User: Which surface of the target does this minibinder cover? The target is DNA polymerase subunit beta from Geminocystaceae, possibly just one domain.

Target: MLLLSHSEIEQRLKISLNQLFDICQQYNIKEMALFGSILRDDFNNKSDIDFLISFQPNTPQGLLTISKLKSHLESLLNYPVDITIKDSLKDGDNWIRRNEILNTAQTIYE

Starting binder: NPEADEEMRNLLRYAKKVAREKLDDFKFKWDRVLRRGGDGGEKERELMRIFDDYMDEMYELRDELIDDIEEIIREALQQ

This is the structural model for those sequences.
């Protein structure tokens, strides 16, 4: 199976996805996707949770906003969280990392 | 103010992640130019451009971090 169901994601994260969707609404997130080990068989209790996020237009996206979001998600999930802003991938020249993330990410909120 | 202290720690932790990503991107671009064949003068100019862009990004990160620290302090003083 190339994609996980919402139920399988909930089992791995040990939370309801509705809790994530509430955070998305609170932070004006347009799109939230998972990538990295959470989508693979090597996911374990020492893994980070990698999110790919874009915000609604005119949403502040500074360090403070993102650090608060990261802390909120870590508190909810009890895993270390890494946040990647989708637009920042577009500006980077590391096309290997960009293509890997964009080709493997699974959108869970839009 | 313990709330402000925690917020400051979280901010710096995330800023560290951002700085690491910028450094890794810089190293990736730098290494690609070094592996490339071609004119040494052209490579030198491209390496300098890559370094200047990296420094610009780090100055922007510094400026943003200062602004965010000031915001945390301002909010704490309004209590």
């Amino acid at each position: 199976m190339l994609l996980l169901s919402h139920s399988e994601i909930e089992q791995r994260l040990k939370i309801s996805l509705n809790q994530l969707f509430d955070i998305c609404q609170q932070y004006n997130i347009k799109e939230m996707a998972l990538f990295g080990s959470i989508l693979r068989d090597d996911f374990n209790n020492k893994s980070d949770i990698d999110f790919l996020i874009s915000f609604q237009p005119n949403t502040p996206q500074g360090l403070l906003t993102i650090s608060k979001l990261k802390s909120h998600l870590e508190s909810l999930l009890n895993y270390p969280v890494d946040i990647t802003i989708k637009d920042s991938l577009k500006d980077g020249d590391n096309w290997i990392r960009r293509n890997e993330i964009l080709n493997t990410a699974q959108t869970i909120y839009e | 103010n313990p709330e402000a202290d925690e917020e400051m720690r979280n901010l710096l932790r995330y800023a560290k992640k951002v700085a690491r990503e910028k450094l890794d991107d810089f190293k990736f671009k730098w290494d690609r130019v070094l592996r490339r064949g071609g004119d040494g003068g052209e490579k030198e100019r491209e390496l300098m451009r890559i370094f200047d862009d990296y420094m610009d990004e780090m100055y922007e990160l510094r400026d943003e971090l200062i602004d965010d620290i000031e915001e945390i302090i301002r909010e704490a003083l309004q209590q």

Advisor: The site spans a helix, a short strand and a loop leading into another helix. All structures and changes in binding here are computed, not measured.

User: What does changing binder aspartate 25 to tyrosine do?

Advisor: The starting design has no reliable placement, so the aspartate has no known partner. The mutant is an equally good predicted binder, roughly speaking. Tyr25 rests on target Asn94 without evident benefit, and the start remains the parent, the design to beat.

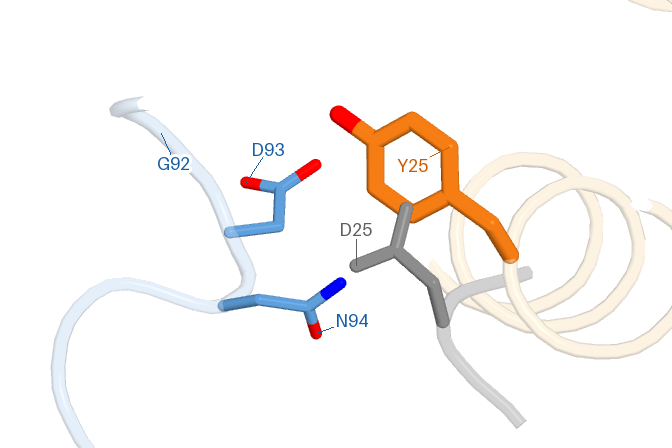
Aspartate 25 to tyrosine near target Gly92, Asp93 and Asn94, with the old side chain gray, the new one orange and the target blue. Throughout, dashed lines are the polar contacts of just the one model drawn; the discussion ignores those that don't recur across predictions.

User: And glutamate 7 to leucine?

Advisor: Its original contacts are likewise unknown. This is a far better predicted binder and becomes the parent. Leu7 lies against target Leu64, Ser67 and Lys68, probably anchoring the first helix with a nonpolar side chain that is easier to bury than a charge.

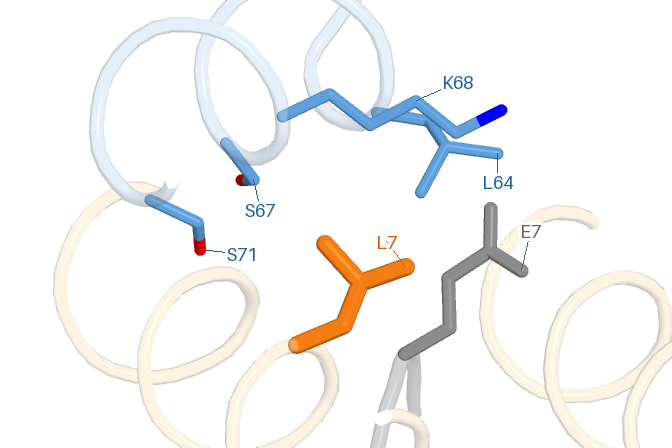
Glutamate 7 to leucine beside target Leu64, Ser67 and Lys68.

User: What about glutamate 6 to arginine, aspartate 24 to glutamate and aspartate 52 to arginine?

Advisor: Only Glu6 approaches the target, near its similarly charged Glu74. The mutant is a comparable predicted binder, so the parent stays. Arg6 just grazes target Ser71 and Ser75, suggesting that the repulsion matters little.

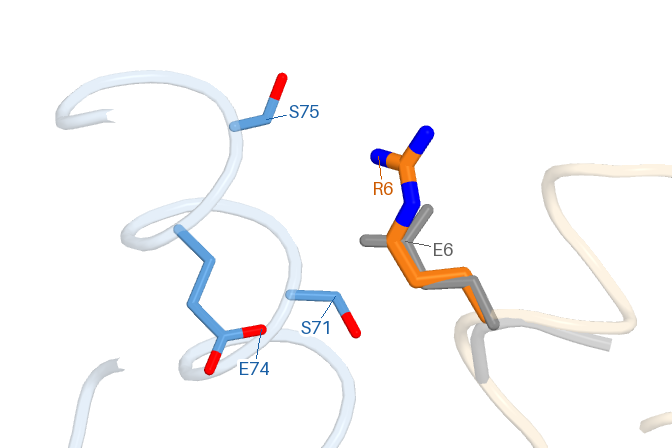
Glutamate 6 to arginine near target Ser71, Glu74 and Ser75.

User: Tyrosine 14 to valine, lysine 29 to alanine and aspartate 56 to arginine?

Advisor: Tyr14 touches target Leu63 and Ile66, Lys29 touches target Asp93, and Asp56 has no steady partner. Neither a better nor a poorer predicted binder results, and the parent stays. Val14 keeps both contacts and adds target Ser67, so the ring seems dispensable. Ala29 hardly reaches Asp93.

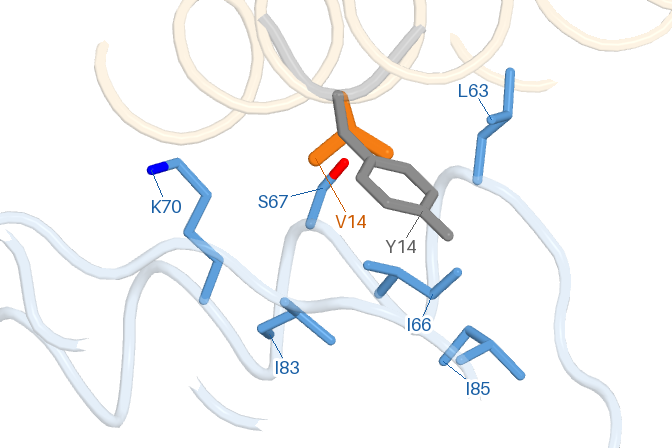
Tyrosine 14 to valine by target Leu63, Ile66 and Ser67.

User: Leucine 7 to isoleucine, phenylalanine 28 to alanine and aspartate 68 to glutamate?

Advisor: On the target, Leu7 covers Leu64, Ser67 and Lys68, Phe28 covers Asp93 and Asn94, and Asp68 hydrogen-bonds to Leu64's backbone. The mutant is a much poorer predicted binder, with no dependable placement. Three contact points change together, so none can be singled out.

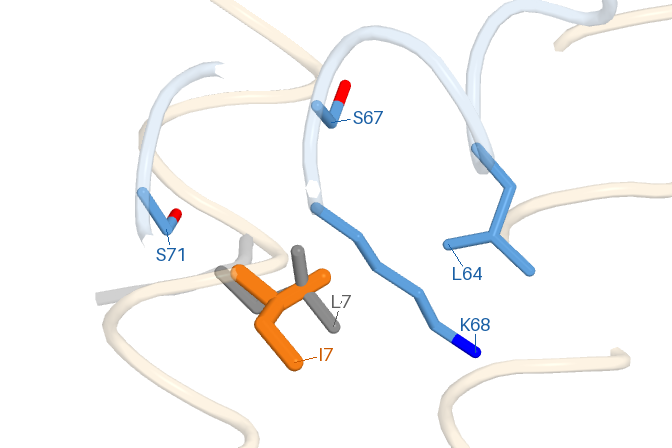
Leucine 7 to isoleucine by target Leu64, Ser67 and Lys68.

User: Suppose aspartate 68 to glutamate comes with glutamate 6 to tyrosine and lysine 17 to arginine?

Advisor: Glu6 and Asp68 sit as before, while Lys17 forms a salt bridge with target Asp82 and a hydrogen bond with target Thr84. The result is a far poorer predicted binder that no longer docks convincingly. Arginine's broader tip may fit badly, though the other changes could be responsible.

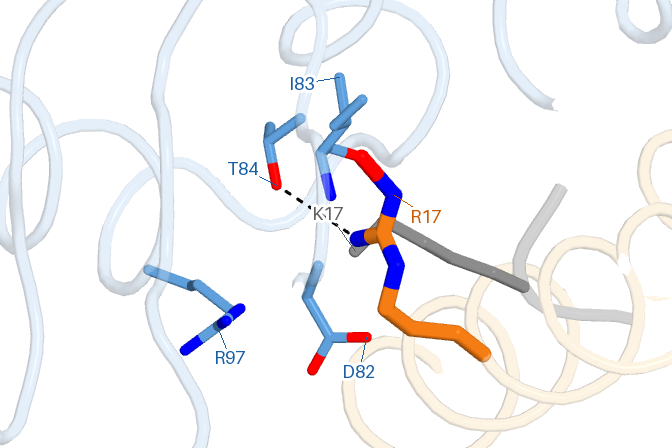
Lysine 17 to arginine near target Asp82, Thr84 and Arg97.

User: Lysine 29 to methionine, leucine 61 to glutamate and leucine 65 to aspartate?

Advisor: Lys29 touches target Asp93, and both leucines press on target Leu63. This makes a much poorer predicted binder with no settled position. Two acids probably suit that greasy side chain badly.

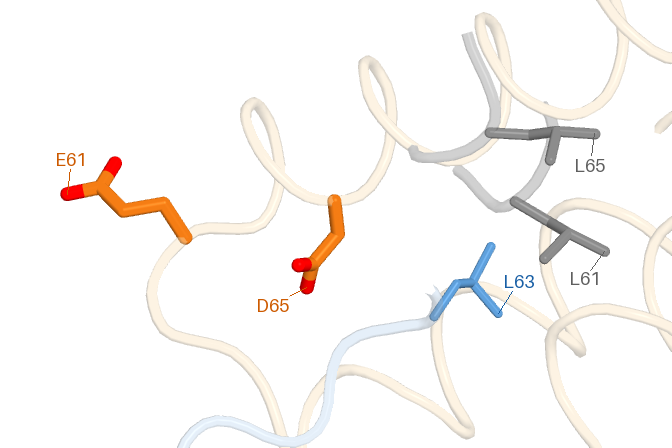
Leucine 61 to glutamate and leucine 65 to aspartate near target Leu63, overlaid on the parent's pose.

User: Tyrosine 14 to tryptophan, aspartate 25 to glutamate, arginine 32 to lysine and glutamate 71 to glutamine?

Advisor: Tyr14 meets target Leu63 and Ile66, and Glu71 meets target Leu64. Asp25 hydrogen-bonds to the backbone of target Asp93, with which Arg32 forms a salt bridge. The mutant is a poorer predicted binder. Trp14 additionally reaches target Ile83 and Ile85, and Gln71 keeps its contact, but both links to Asp93 vanish, perhaps outweighing the extra packing.

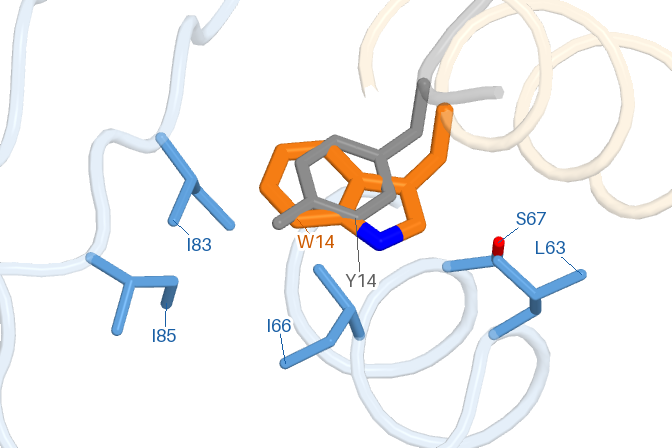
Tyrosine 14 to tryptophan among target Leu63, Ile66, Ile83 and Ile85.

User: Aspartate 25 to asparagine, lysine 29 to alanine and leucine 47 to lysine?

Advisor: Asp25 and Lys29 both meet target Asp93, while Leu47 has no steady partner. Together they give a better predicted binder, the new parent. Asn25 touches target Gly92 and hydrogen-bonds to the backbones of Asp93 and Asn94, and binder Phe28 gains target Ile96. A closer fit to this loop may help, though no change is isolated.

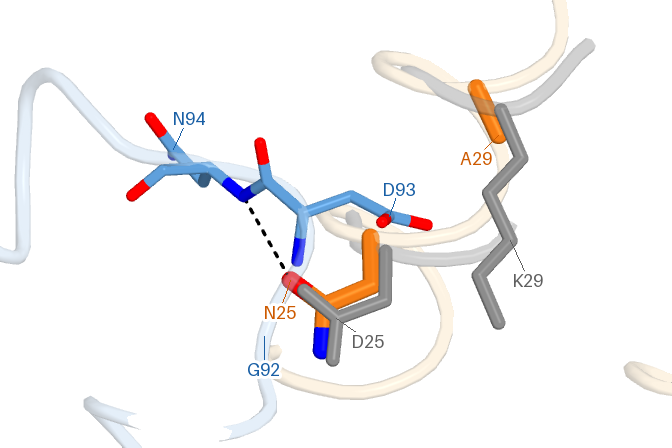
Aspartate 25 to asparagine and lysine 29 to alanine along target Gly92, Asp93 and Asn94.

User: Lysine 17 to threonine, glutamate 21 to valine and leucine 61 to proline?

Advisor: Lys17 and Glu21 form salt bridges with target Asp82 and Arg97 respectively, and Leu61 touches target Leu63. A far poorer predicted binder emerges, its placement uncertain. Both charge pairs are removed, and proline may also distort the second helix.

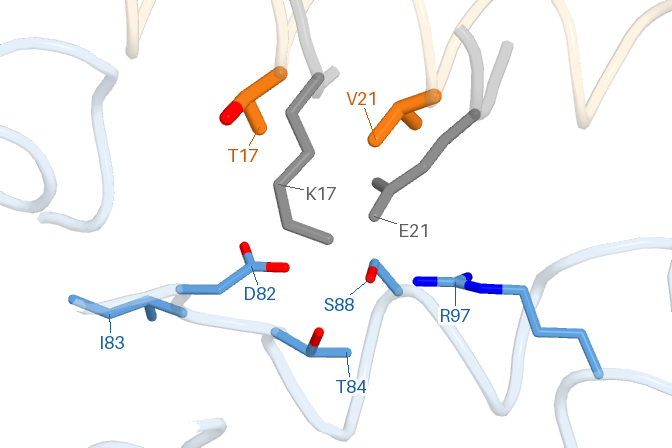
Lysine 17 to threonine and glutamate 21 to valine near target Asp82 and Arg97, overlaid on the parent's pose.

User: Glutamate 6 to glutamine, asparagine 10 to leucine and asparagine 25 to leucine?

Advisor: Glu6 lies near target Glu74, Asn10 hydrogen-bonds to target Ser71 and Glu74, and Asn25 holds the loop backbone. The mutant is a much poorer predicted binder and finds no reliable fit. Leucine side chains cannot make those hydrogen bonds, a plausible cause.

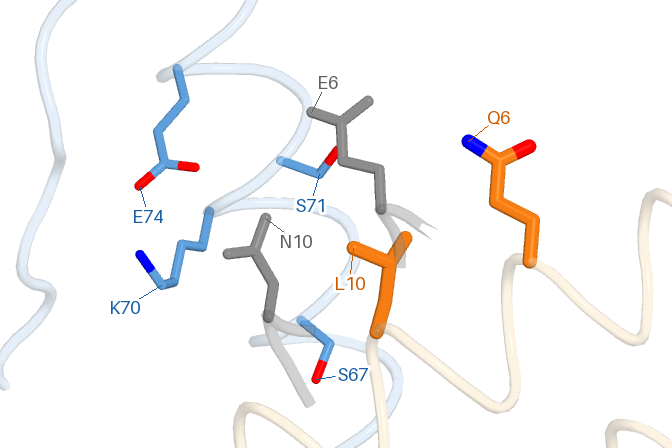
Asparagine 10 to leucine and glutamate 6 to glutamine near target Ser71 and Glu74.

User: Tyrosine 14 to lysine alone?

Advisor: The tyrosine rests on target Leu63 and Ile66. With lysine, the design is a far poorer predicted binder and lacks a convincing placement. This nonpolar patch likely resists a buried charge.

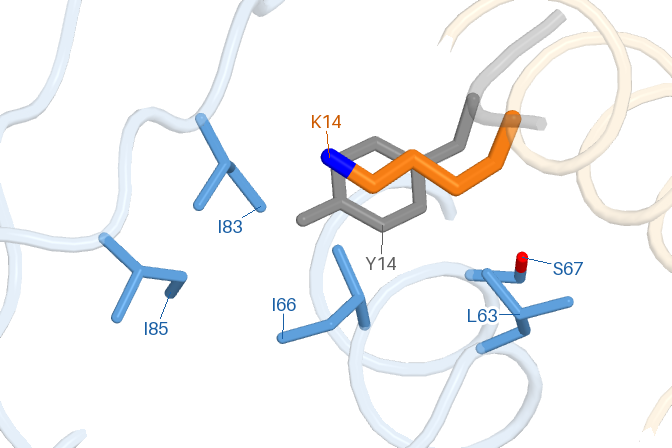
Tyrosine 14 to lysine by target Leu63 and Ile66.

User: Glutamate 6 to arginine, tyrosine 14 to valine, phenylalanine 26 to tyrosine and isoleucine 66 to leucine?

Advisor: Glu6 and Tyr14 sit as before, and the other two have no steady target contact. This is a better predicted binder and takes over as parent. Val14 touches target Ile66 and Ser67, binder Val18 reaches target Leu63, and binder Lys17 bonds to the backbone of target Ile83. The helix may seat more snugly, but the first two changes appeared earlier without benefit, so the cause is unresolved.

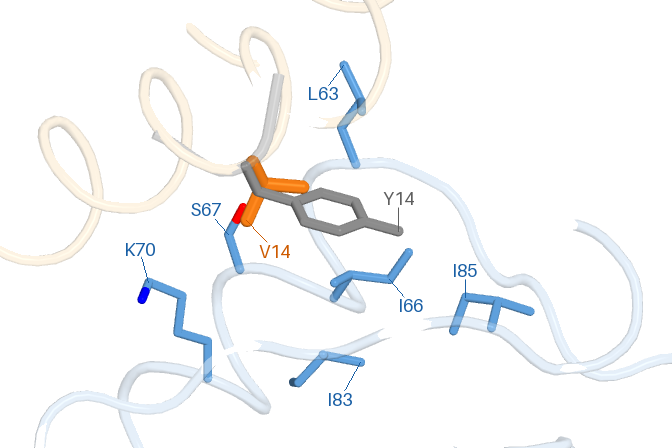
Tyrosine 14 to valine beside target Leu63, Ile66 and Ser67.

User: Arginine 6 to isoleucine, leucine 11 to tyrosine and glutamate 75 to isoleucine?

Advisor: Leu11 sits on target Leu63, while Arg6 and Glu75 merely brush target Ser71 and Lys68 respectively. The combination is a poorer predicted binder. Tyr11 adds target Leu64 and Ser67, yet binder Asn25 loses the loop, possibly because the larger ring shifts the helix.

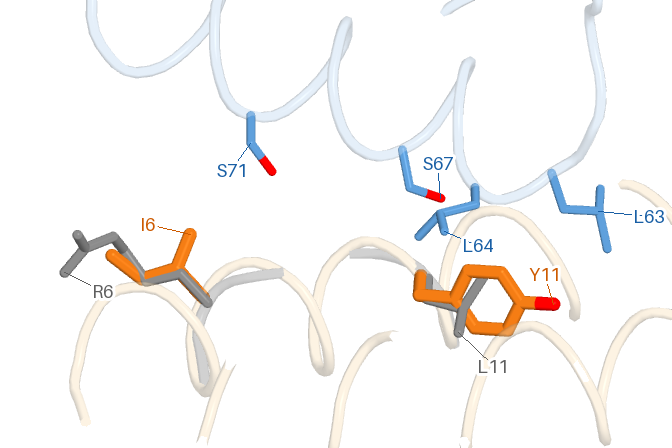
Leucine 11 to tyrosine and arginine 6 to isoleucine near target Leu63, Leu64, Ser67 and Ser71.

User: Arginine 13 to lysine?

Advisor: Arg13 leans on target Lys70. The mutant is about as good a predicted binder, so the parent stays. Lysine keeps the contact, suggesting that either long side chain serves.

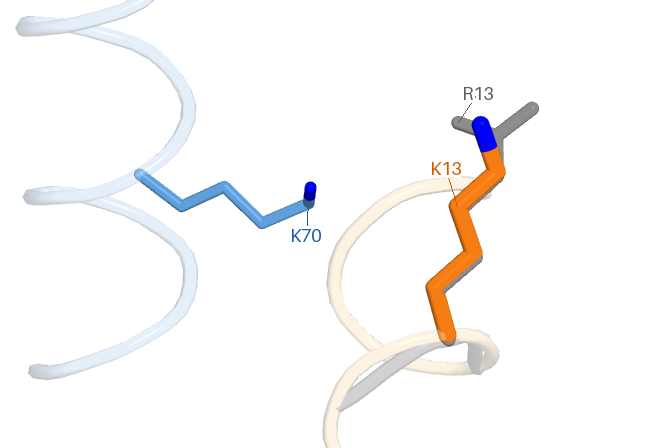
Arginine 13 to lysine beside target Lys70.

User: Aspartate 68 to glutamate by itself?

Advisor: Asp68 touches target Leu64 and hydrogen-bonds to its backbone. Lengthening it yields a poorer predicted binder. Glu68 still touches Leu64 but loses the bond, and binder Val18 leaves target Leu63. The extra carbon probably misplaces the carboxylate.

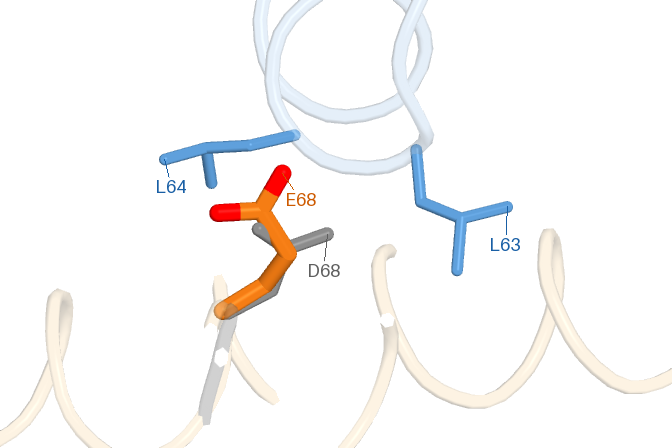
Aspartate 68 to glutamate near target Leu63 and Leu64.

User: Arginine 13 to lysine, asparagine 25 to aspartate and lysine 47 to leucine?

Advisor: Arg13 touches target Lys70, Asn25 holds the loop, and Lys47 has no steady partner. The mutant is a similar predicted binder, and the parent stays. Lys13 keeps its contact and Asp25 makes the same backbone bonds, so the amide seems unnecessary.

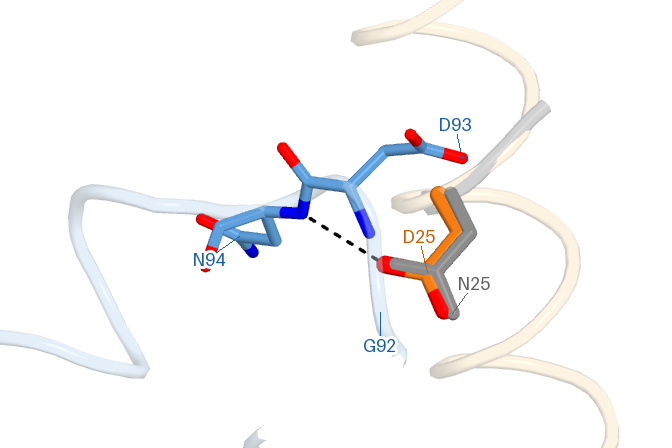
Asparagine 25 to aspartate along target Gly92, Asp93 and Asn94.

User: Which design comes out best?

Advisor: The current parent, a far better predicted binder than the start, with a confidently modelled interface. It carries forward Arg6, Leu7, Val14, Asn25, Tyr26, Ala29, Lys47 and Leu66.

Its sequence is: NPEADRLMRNLLRVAKKVAREKLDNYKFAWDRVLRRGGDGGEKEREKMRIFDDYMDEMYELRDELLDDIEEIIREALQQ

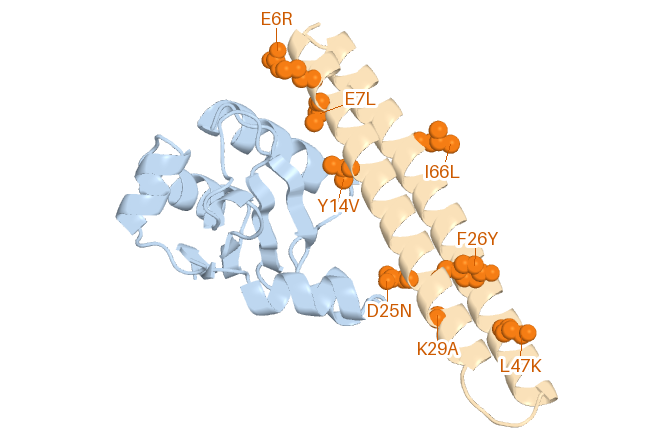
The final complex, with the target pale blue, the binder pale orange and side chains differing from the start as orange spheres.

User: So what does this target want from a binder?

Advisor: The predictions favor nonpolar cover for target Leu63, Leu64 and Ile66, from binder Leu7 above all, along with Leu11, Val14, Val18, Leu61, Leu65 and Ile72. Binder Phe28 covers the target from Asp93 to Ile96.

Around these, they favor well-matched polar groups. Binder Lys17, Glu21 and Arg32 pair with target Asp82, Arg97 and Asp93 respectively, and binder Asn10 bonds to target Ser71 and Glu74. The target's backbone suits short side chains: asparagine or aspartate at binder position 25, and aspartate at 68.

They disfavor lysine at binder position 14 and glutamate at 68. Less certainly, because those changes come in groups, they disfavor acids at 61 and 65, leucine replacing the bonding asparagines, and extra bulk that gains contacts while the target's loop is let go.